Minibinder design against Clostridium rubrerythrin

The target is rubrerythrin from Clostridium, possibly a single domain of it. The site is a mostly helical surface where hydrophobic side chains lie among charged and polar ones, with a short loop alongside.

Target sequence: MDFMFNPFYSFARNVPASKNYKSLEEILQQSSDIISSLKYSEILNQYLLTLASSIECKEMLLRISDDDRNHKKLVKEIFCFFTNSPLEEQEINFEIPKSYKEGIHTIKKIKLDTMIFYRDLINALNHQYYKGLVFELLIDIFIHNDFYNCILMSL

Starting binder, 63 residues with three helices: MDDPDDDDDLFDAVLAFVRLVPEHGEDEEDREALAEFFRDRFGIEISPDAFERLRDLGRRLLS

Structure prediction before any mutation:
């Protein structure tokens, strides 16, 4: 009875079959750019932390910074596992945002690119363990977007 | 990415999950249906921890 009224099951009926995505090799070629973006967002997040107005905002930004470091670790691990090569970090050119709000919007744009990378990576991985781990990273990004929205609304 | 035939997108599935789970995610049959959907469509085994994190997110978004 309950499966007949499951709203997620109704959603699944309307969801088309998975579309073809990039190969794992093509997606892994983006890893260096993703690491650079995560490094940029980590630095920008630290800058925003110095401007945060409340303890709640500071705690959210610290949590995101911790997650960003873990994300870099996993992306590097996956790259190494599938290519047998270390992923080299590039130097970045950090620019101070014009305002606190602009900084948050910049990070949200980075998070969007990161979400797309994780989706593409999940779809391309045939490795169950890593597929599950990258899904955990994707959940983090949805949570980060919620945190940034909360911070924006508190201004 | 706005192709209507691309509604099987993982982002759409996650967004649907977080909007619906606060109302339905406490029922064991509903939890099992959600786990089966992600397994069948995306090859993802949702851990109990991941399920709870998504449920908590849904609660925050509705509050």
């Amino acid at each position: 009875m309950d499966f007949m009224f499951n709203p997620f099951y109704s959603f699944a009926r309307n969801v088309p079959a998975s579309k073809n995505y990039k190969s794992l090799e093509e997606i892994l070629q983006q890893s260096s750019d993703i690491i650079s973006s995560l490094k940029y967002s980590e630095i920008l997040n630290q800058y925003l932390l110095t401007l945060a107005s409340s303890i709640e905002c500071k705690e959210m930004l610290l949590r995101i910074s911790d997650d960003d470091r873990n994300h870099k670790k996993l992306v590097k691990e996956i790259f190494c596992f599938f290519t047998n090569s270390p992923l080299e970090e590039q130097e970045i050119n950090f620019e101070i945002p014009k305002s606190y709000k602009e900084g948050i919007h910049t990070i949200k744009k980075i998070k969007l690119d990161t979400m797309i990378f994780y989706r593409d990576l999940i779809n391309a991985l045939n490795h169950q363990y890593y597929k599950g781990l990258v899904f955990e990273l994707l959940i983090d990004i949805f949570i980060h977007n919620d945190f940034y929205n909360c911070i924006l609304m508190s201004l | 990415m706005d192709d209507p035939d691309d509604d099987d997108d993982l982002f759409d599935a996650v967004l649907a999950f977080v909007r619906l789970v606060p109302e339905h995610g406490e029922d064991e049959e509903d939890r099992e249906a959600l786990a089966e959907f992600f397994r069948d469509r995306f090859g993802i085994e949702i851990s109990p921890d991941a399920f709870e994190r998504l449920r908590d997110l849904g609660r925050r978004l509705l509050s």

All structures and binding outcomes here are computed, and none is measured. Each step makes several replacements together in the running best, which at first is the starting binder.

1. E45N, D49R and L62F versus the running best: the variant is predicted to bind tighter. On binder helix 3, Asp49 sits near the like-charged target Glu136, and arginine turns that likely repulsion into a salt bridge. In the preceding loop, Asn45 hydrogen bonds to target Gln128, which glutamate only grazes, while Phe62 finds a new contact with target Asn6. Any of these could contribute, and all three are carried forward.

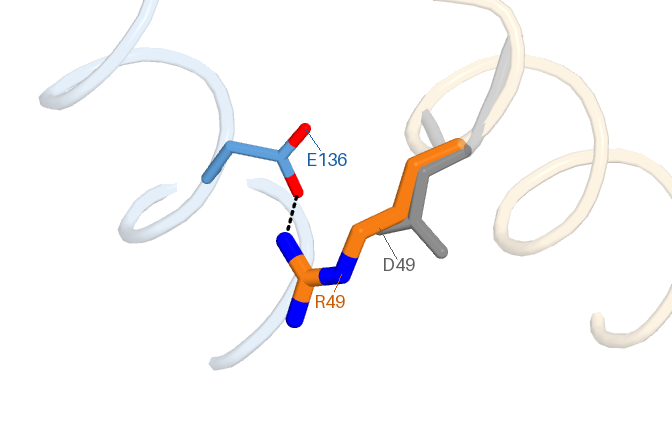
D49R beside target Glu136, with the old side chain gray, the new one orange and the target residue blue. These views use one predicted model apiece and draw its polar contacts as dashes; the discussion ignores those that don't recur across predictions.

2. With N45E, L57A and R60A, the modelled interaction loses a great deal of strength against the running best. Binder position 60 gives up its salt bridge to target Asp146, position 57 no longer reaches target Phe142, and position 45 loses its hydrogen bond. The binder shifts and both alanines meet target Phe147, but methyl groups are probably poor substitutes for the longer side chains. The running best stays.

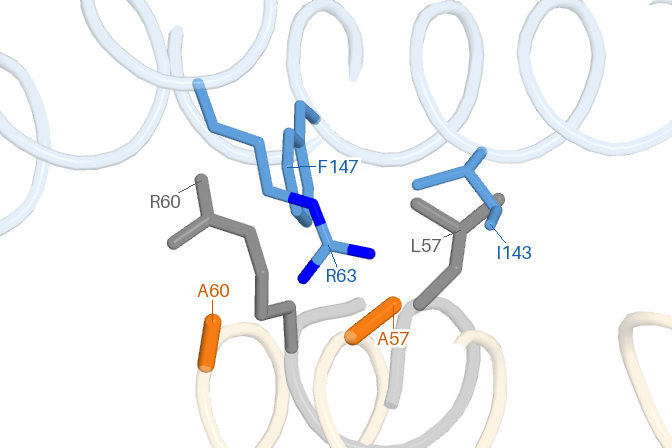
L57A and R60A with target Arg63, Ile143 and Phe147.

3. L10I and R53F produce looser predicted binding than the running best. Binder Arg53 pairs with target Glu136 and Asp140; phenylalanine instead lies against target Ile139, Phe142 and Ile143, which may not repay the lost charge pairs. On helix 1, Ile10 trades target Leu138 for Phe135 and gains a backbone hydrogen bond to target Asn123 as the binder moves. Neither is kept.

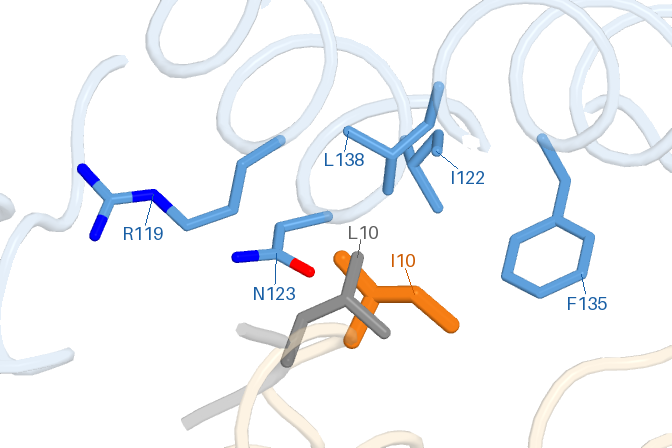
L10I among target Arg119, Ile122, Asn123, Phe135 and Leu138.

4. The F11P and R53K variant is expected to gain affinity. Binder Lys53 keeps the salt bridge to target Asp140 and rests on target Ile139 and Ile143, but lets go of Glu136. On helix 1, Pro11 retains only target Arg119 from the broad patch that phenylalanine covers. Binder Leu10 picks up target Phe135, and binder Arg60 target Phe147, yet the contacts do not clearly explain the gain. Both replacements are carried forward.

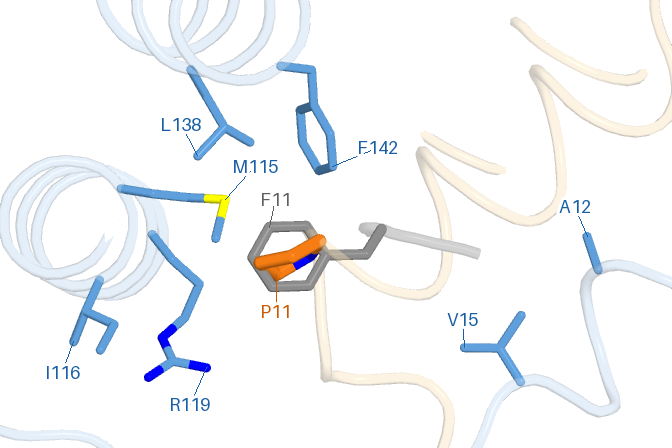
F11P with target residues including Val15, Met115, Ile116, Arg119 and Leu138.

5. After D7I, D30V and D56E, computed binding is better than that of the running best. On binder helix 3, Asp56 has no lasting partner, whereas glutamate, one methylene longer, forms a salt bridge with target Arg63. Ile7 in the opening loop and Val30 on helix 2 shed the faint contacts of their aspartates. The added reach is a plausible cause, though it is not tested alone. All three are carried forward.

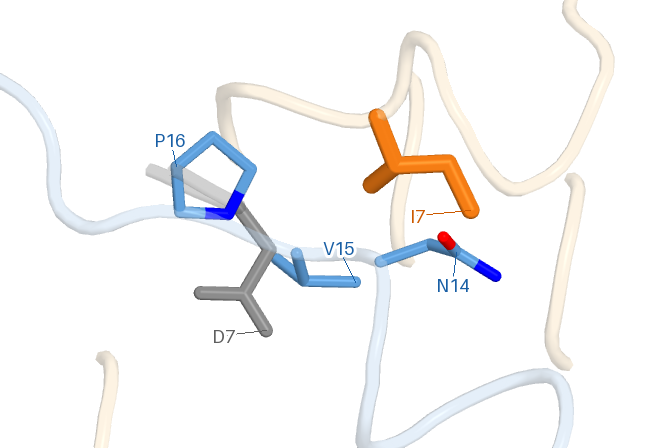
D7I near target Asn14, Val15 and Pro16.

6. D5S, A35R and R39K versus the running best: the two are predicted to bind about the same. These binder positions, in the opening loop and helix 2, make no lasting target contact before or after, which may explain the tolerance. The binder does shift, and its Ile46 leaves target Phe135. The replacements are not kept.

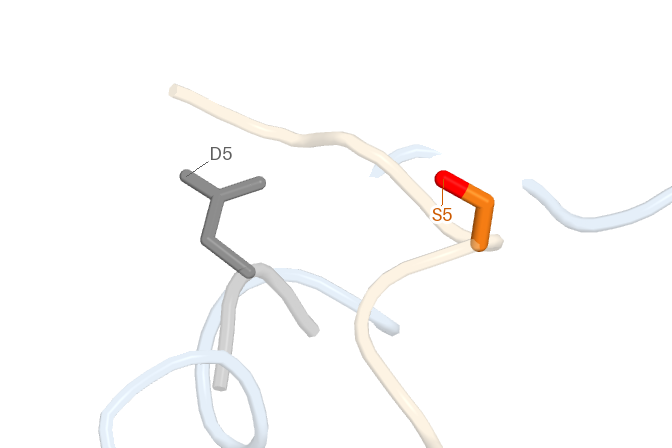
D5S, with no target residue close enough to be drawn.

7. With F37M, R49P and L57M, the modelled interaction loses much of its strength. Binder Pro49 cannot form the salt bridge to target Glu136, and Met37 loses a marginal contact with target Ala12. Met57 keeps leucine's partners and adds target Phe8, but in the shifted complex binder Leu54 and Leu61 come off target Phe135 and Asp146, respectively. A poorer seat for helix 3 may be responsible. The running best stays.

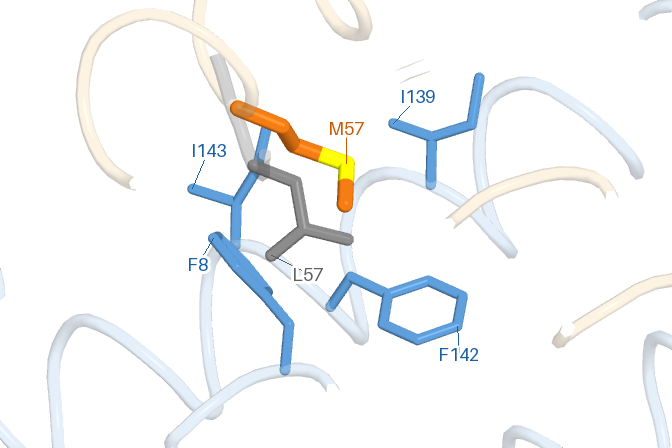
L57M among target Phe8, Ile139, Phe142 and Ile143.

8. F17H, A50M and K53Y produce far looser predicted binding. Binder Tyr53 lies on target Ile139 and Ile143 but has no charge to pair with Asp140. Met50 spreads from target Phe135 to Glu136 and Ile139, and its bulk may contribute to a shift in which binder Asn45 loses target Gln128. Position 17 is off the interface either way, so any effect there could act through the binder's fold. None is kept.

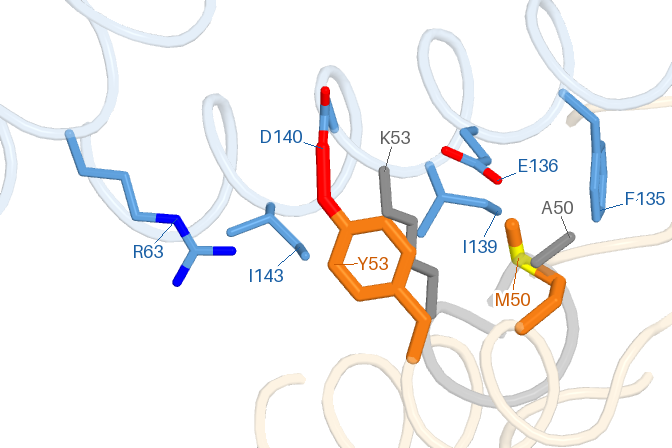
K53Y and A50M with target Arg63, Phe135, Glu136, Ile139, Asp140 and Ile143.

9. The N45G and E56Q variant is expected to lose affinity. Binder Gly45 has no side chain to hydrogen bond with target Gln128. Gln56 has the length of glutamate without its charge, and it makes no lasting contact with target Arg63. Two polar links go at once, so their shares of the loss cannot be separated. The running best stays.

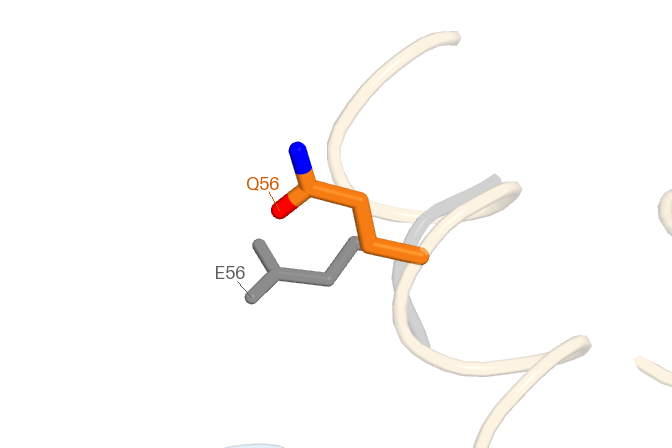
E56Q, with no target residue near enough to be shown.

10. After L10K, L20I and R60K, computed binding is far worse than that of the running best. The variant cannot be placed reliably, so only the old contacts offer clues. Binder Leu10 sits among target Ile122, Phe135 and Leu138, where a charge would probably be costly. Lysine may also fail to reproduce binder Arg60's fit against target Asp146 and Phe147. Binder Leu20 has no lasting contact to lose. None is kept.

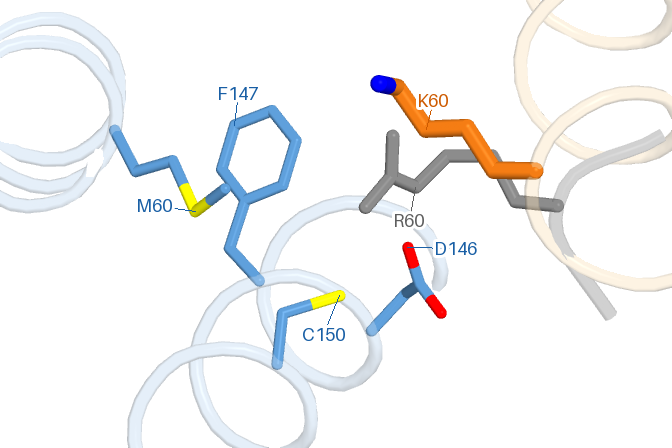
R60K with target Met60, Asp146, Phe147 and Cys150.

11. I7Y, F42G and E56N versus the running best: the variant is predicted to bind much more weakly. Its position on the target is again uncertain. Binder Asn56 lacks the charge needed for the salt bridge to target Arg63. Binder Phe42 only brushes target Lys131, but glycine there could destabilize helix 2, and Ile7 has no lasting partner beforehand. The running best stays.

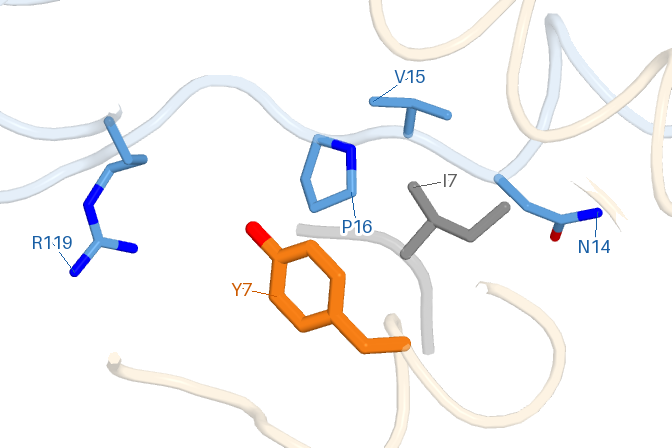
I7Y near target Asn14, Val15, Pro16 and Arg119.

12. With R19Q and I46V, the modelled interaction roughly keeps the strength of the running best. In the binder loop, Val46 rests on target Phe135 as isoleucine does, suggesting that a slightly smaller branched side chain suffices. The binder shifts, bringing its Gln19 to target Phe3 and its Leu15 to target Tyr9, with no evident net benefit. Neither is kept.

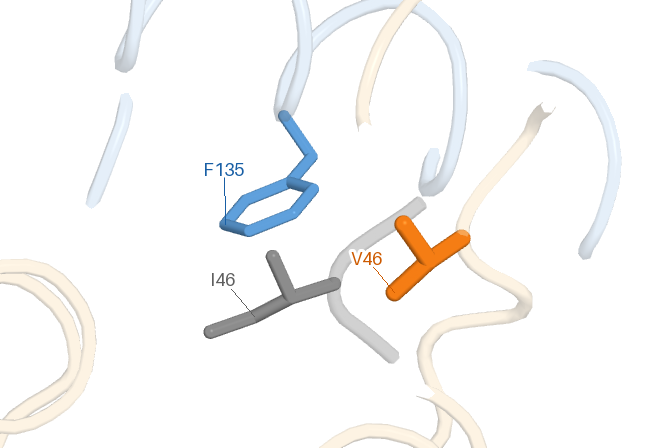
I46V beside target Phe135.

13. A13L, A16V and E56K produce far looser predicted binding. Binder Lys56 reverses the charge that pairs with target Arg63, and the salt bridge disappears. On helix 1, Val16 still meets target Phe11, while Leu13 loses a slight contact with target Val15. Binder Pro11 also leaves target Phe142. The charge reversal is a likely contributor, though the added bulk on helix 1 may matter too. None is kept.

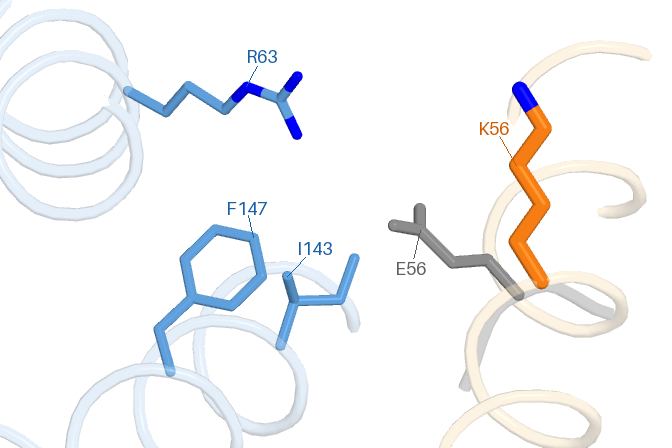
E56K with target Arg63, Ile143 and Phe147.

14. The A35R and E36R variant is expected to keep about the affinity of the running best. Neither of these binder helix 2 positions engages the target before or after. As in step 6, added positive charge away from the interface seems to matter little. The running best stays.

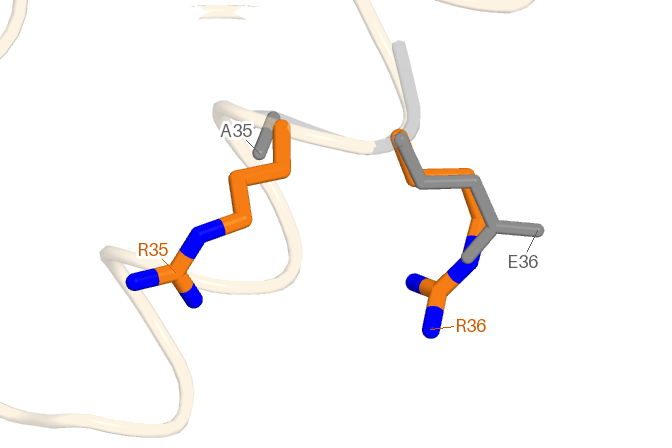
E36R and A35R, with no target residue close enough to appear.

15. After F17I, L20P and R49L, computed binding is worse than that of the running best. Binder Leu49 still touches target Glu136 but cannot pair with its charge. Positions 17 and 20 stay off the target, although proline could distort helix 1. As in step 7, which also removes Arg49, the binder shifts and its Leu54 and Leu61 lose target Phe135 and Asp146. None is kept.

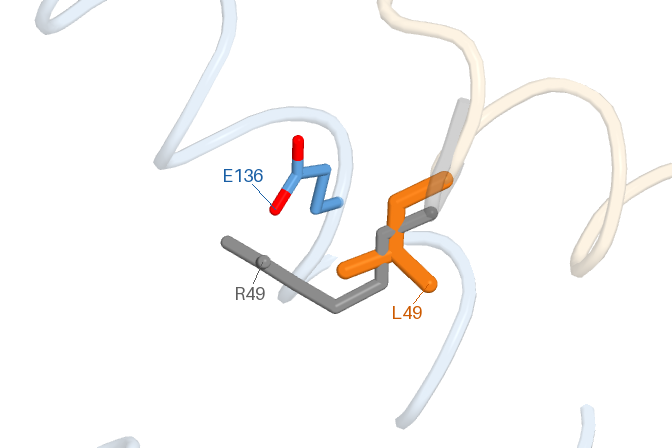
R49L beside target Glu136.

16. I44L, N45Q and K53E versus the running best: the variant is predicted to bind far more weakly. Binder Glu53 stays on target Ile139 but puts a negative charge beside Asp140, probably turning attraction into repulsion. The longer Gln45 fails to keep the hydrogen bond to target Gln128. Leu44 retains isoleucine's partners and adds target Lys131. The running best stays.

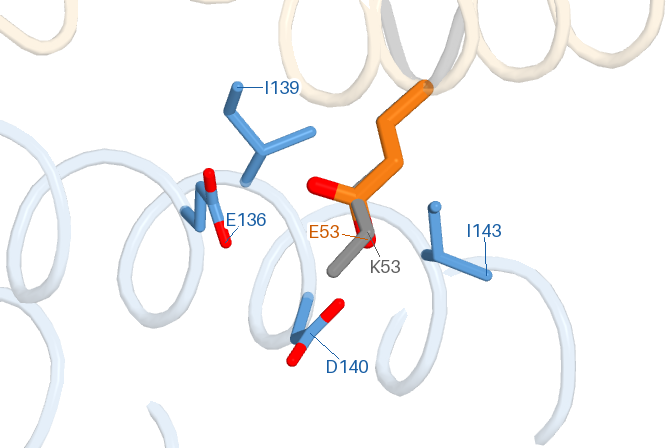
K53E among target Glu136, Ile139, Asp140 and Ile143.

17. With D5S, F38Y and A50N, the modelled interaction loses strength. Binder Tyr38 and Asn50 both remain on target Phe135, Asn50 adds a hydrogen bond to the backbone of target Gly132, and Ser5 stays clear. As the binder shifts, its Ile46 leaves target Phe135, and target Glu136 exchanges a hydrogen bond with binder Ser47 for a salt bridge with Lys53. Polar groups may suit the surroundings of the target's aromatic ring poorly. None is kept.

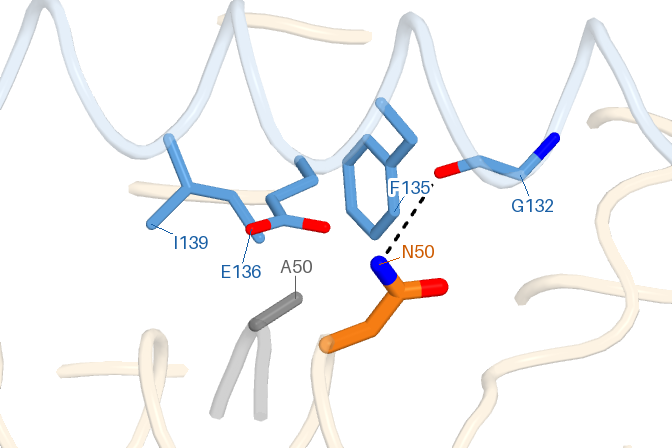
A50N with target Gly132, Phe135, Glu136 and Ile139.

18. G43A, N45D and K53R produce looser predicted binding. Binder Ala43 and Asp45 preserve the hydrogen bonds to target Gln128, and Ala43 adds target Lys131. Arg53 keeps the salt bridge to target Asp140 but comes near the positive target Arg63. That repulsion would fit step 4, where the reverse replacement is part of a predicted gain, but neither step isolates it. The running best stays.

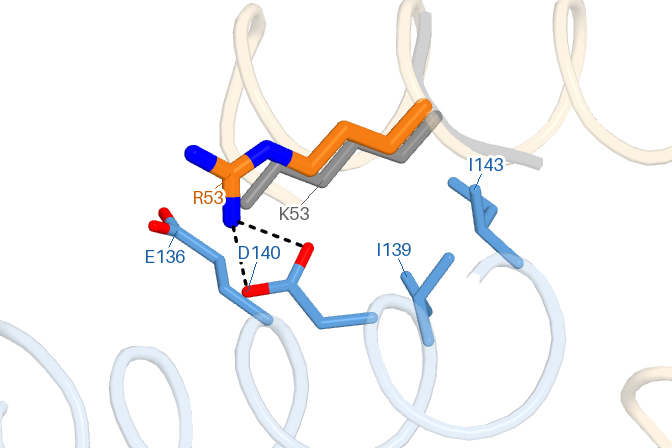
K53R among target Glu136, Ile139, Asp140 and Ile143.

The overall best is the design from step 5, which carries D7I, F11P, D30V, E45N, D49R, R53K, D56E and L62F. It is predicted to bind far better than the starting binder, and its interface is modelled with confidence.

Final sequence: MDDPDDIDDLPDAVLAFVRLVPEHGEDEEVREALAEFFRDRFGINISPRAFEKLRELGRRLFS

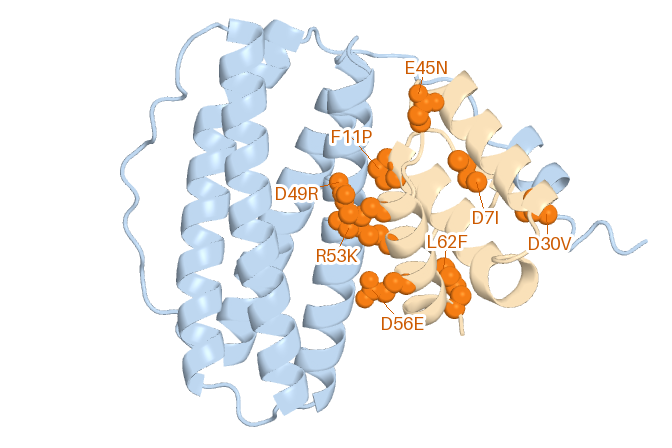
The whole final complex, with the target pale blue, the binder pale orange and side chains that differ from the start as orange spheres.

The predictions favor a binder whose helix 3 complements the target's charges: Arg49 for target Glu136, Lys53 for target Asp140, Glu56 for target Arg63, and Arg60 for target Asp146. Every variant that removes or reverses one of these charges has weaker predicted binding, though always alongside other replacements. Shape may count too, since the variants carrying K53R and R60K also fall behind.

They also favor nonpolar cover for target Ile122, Phe135, Leu138, Ile139, Phe142 and Ile143. Binder Leu10, Pro11, Val14, Leu15, Phe38, Ile44, Ile46, Leu54 and Leu57 supply it, together with a small alanine at position 50, and valine appears tolerable at 46. In the binder loop, asparagine is the best-supported choice at 45 for hydrogen bonding to target Gln128.

On the same evidence, the things to avoid are like charges facing each other, aromatic residues in place of binder Lys53, shortened side chains at 57 and 60, and extra bulk or polarity against target Phe135. Replacements at binder positions 5, 35, 36 and 39, which lie off the interface, are predicted to change little.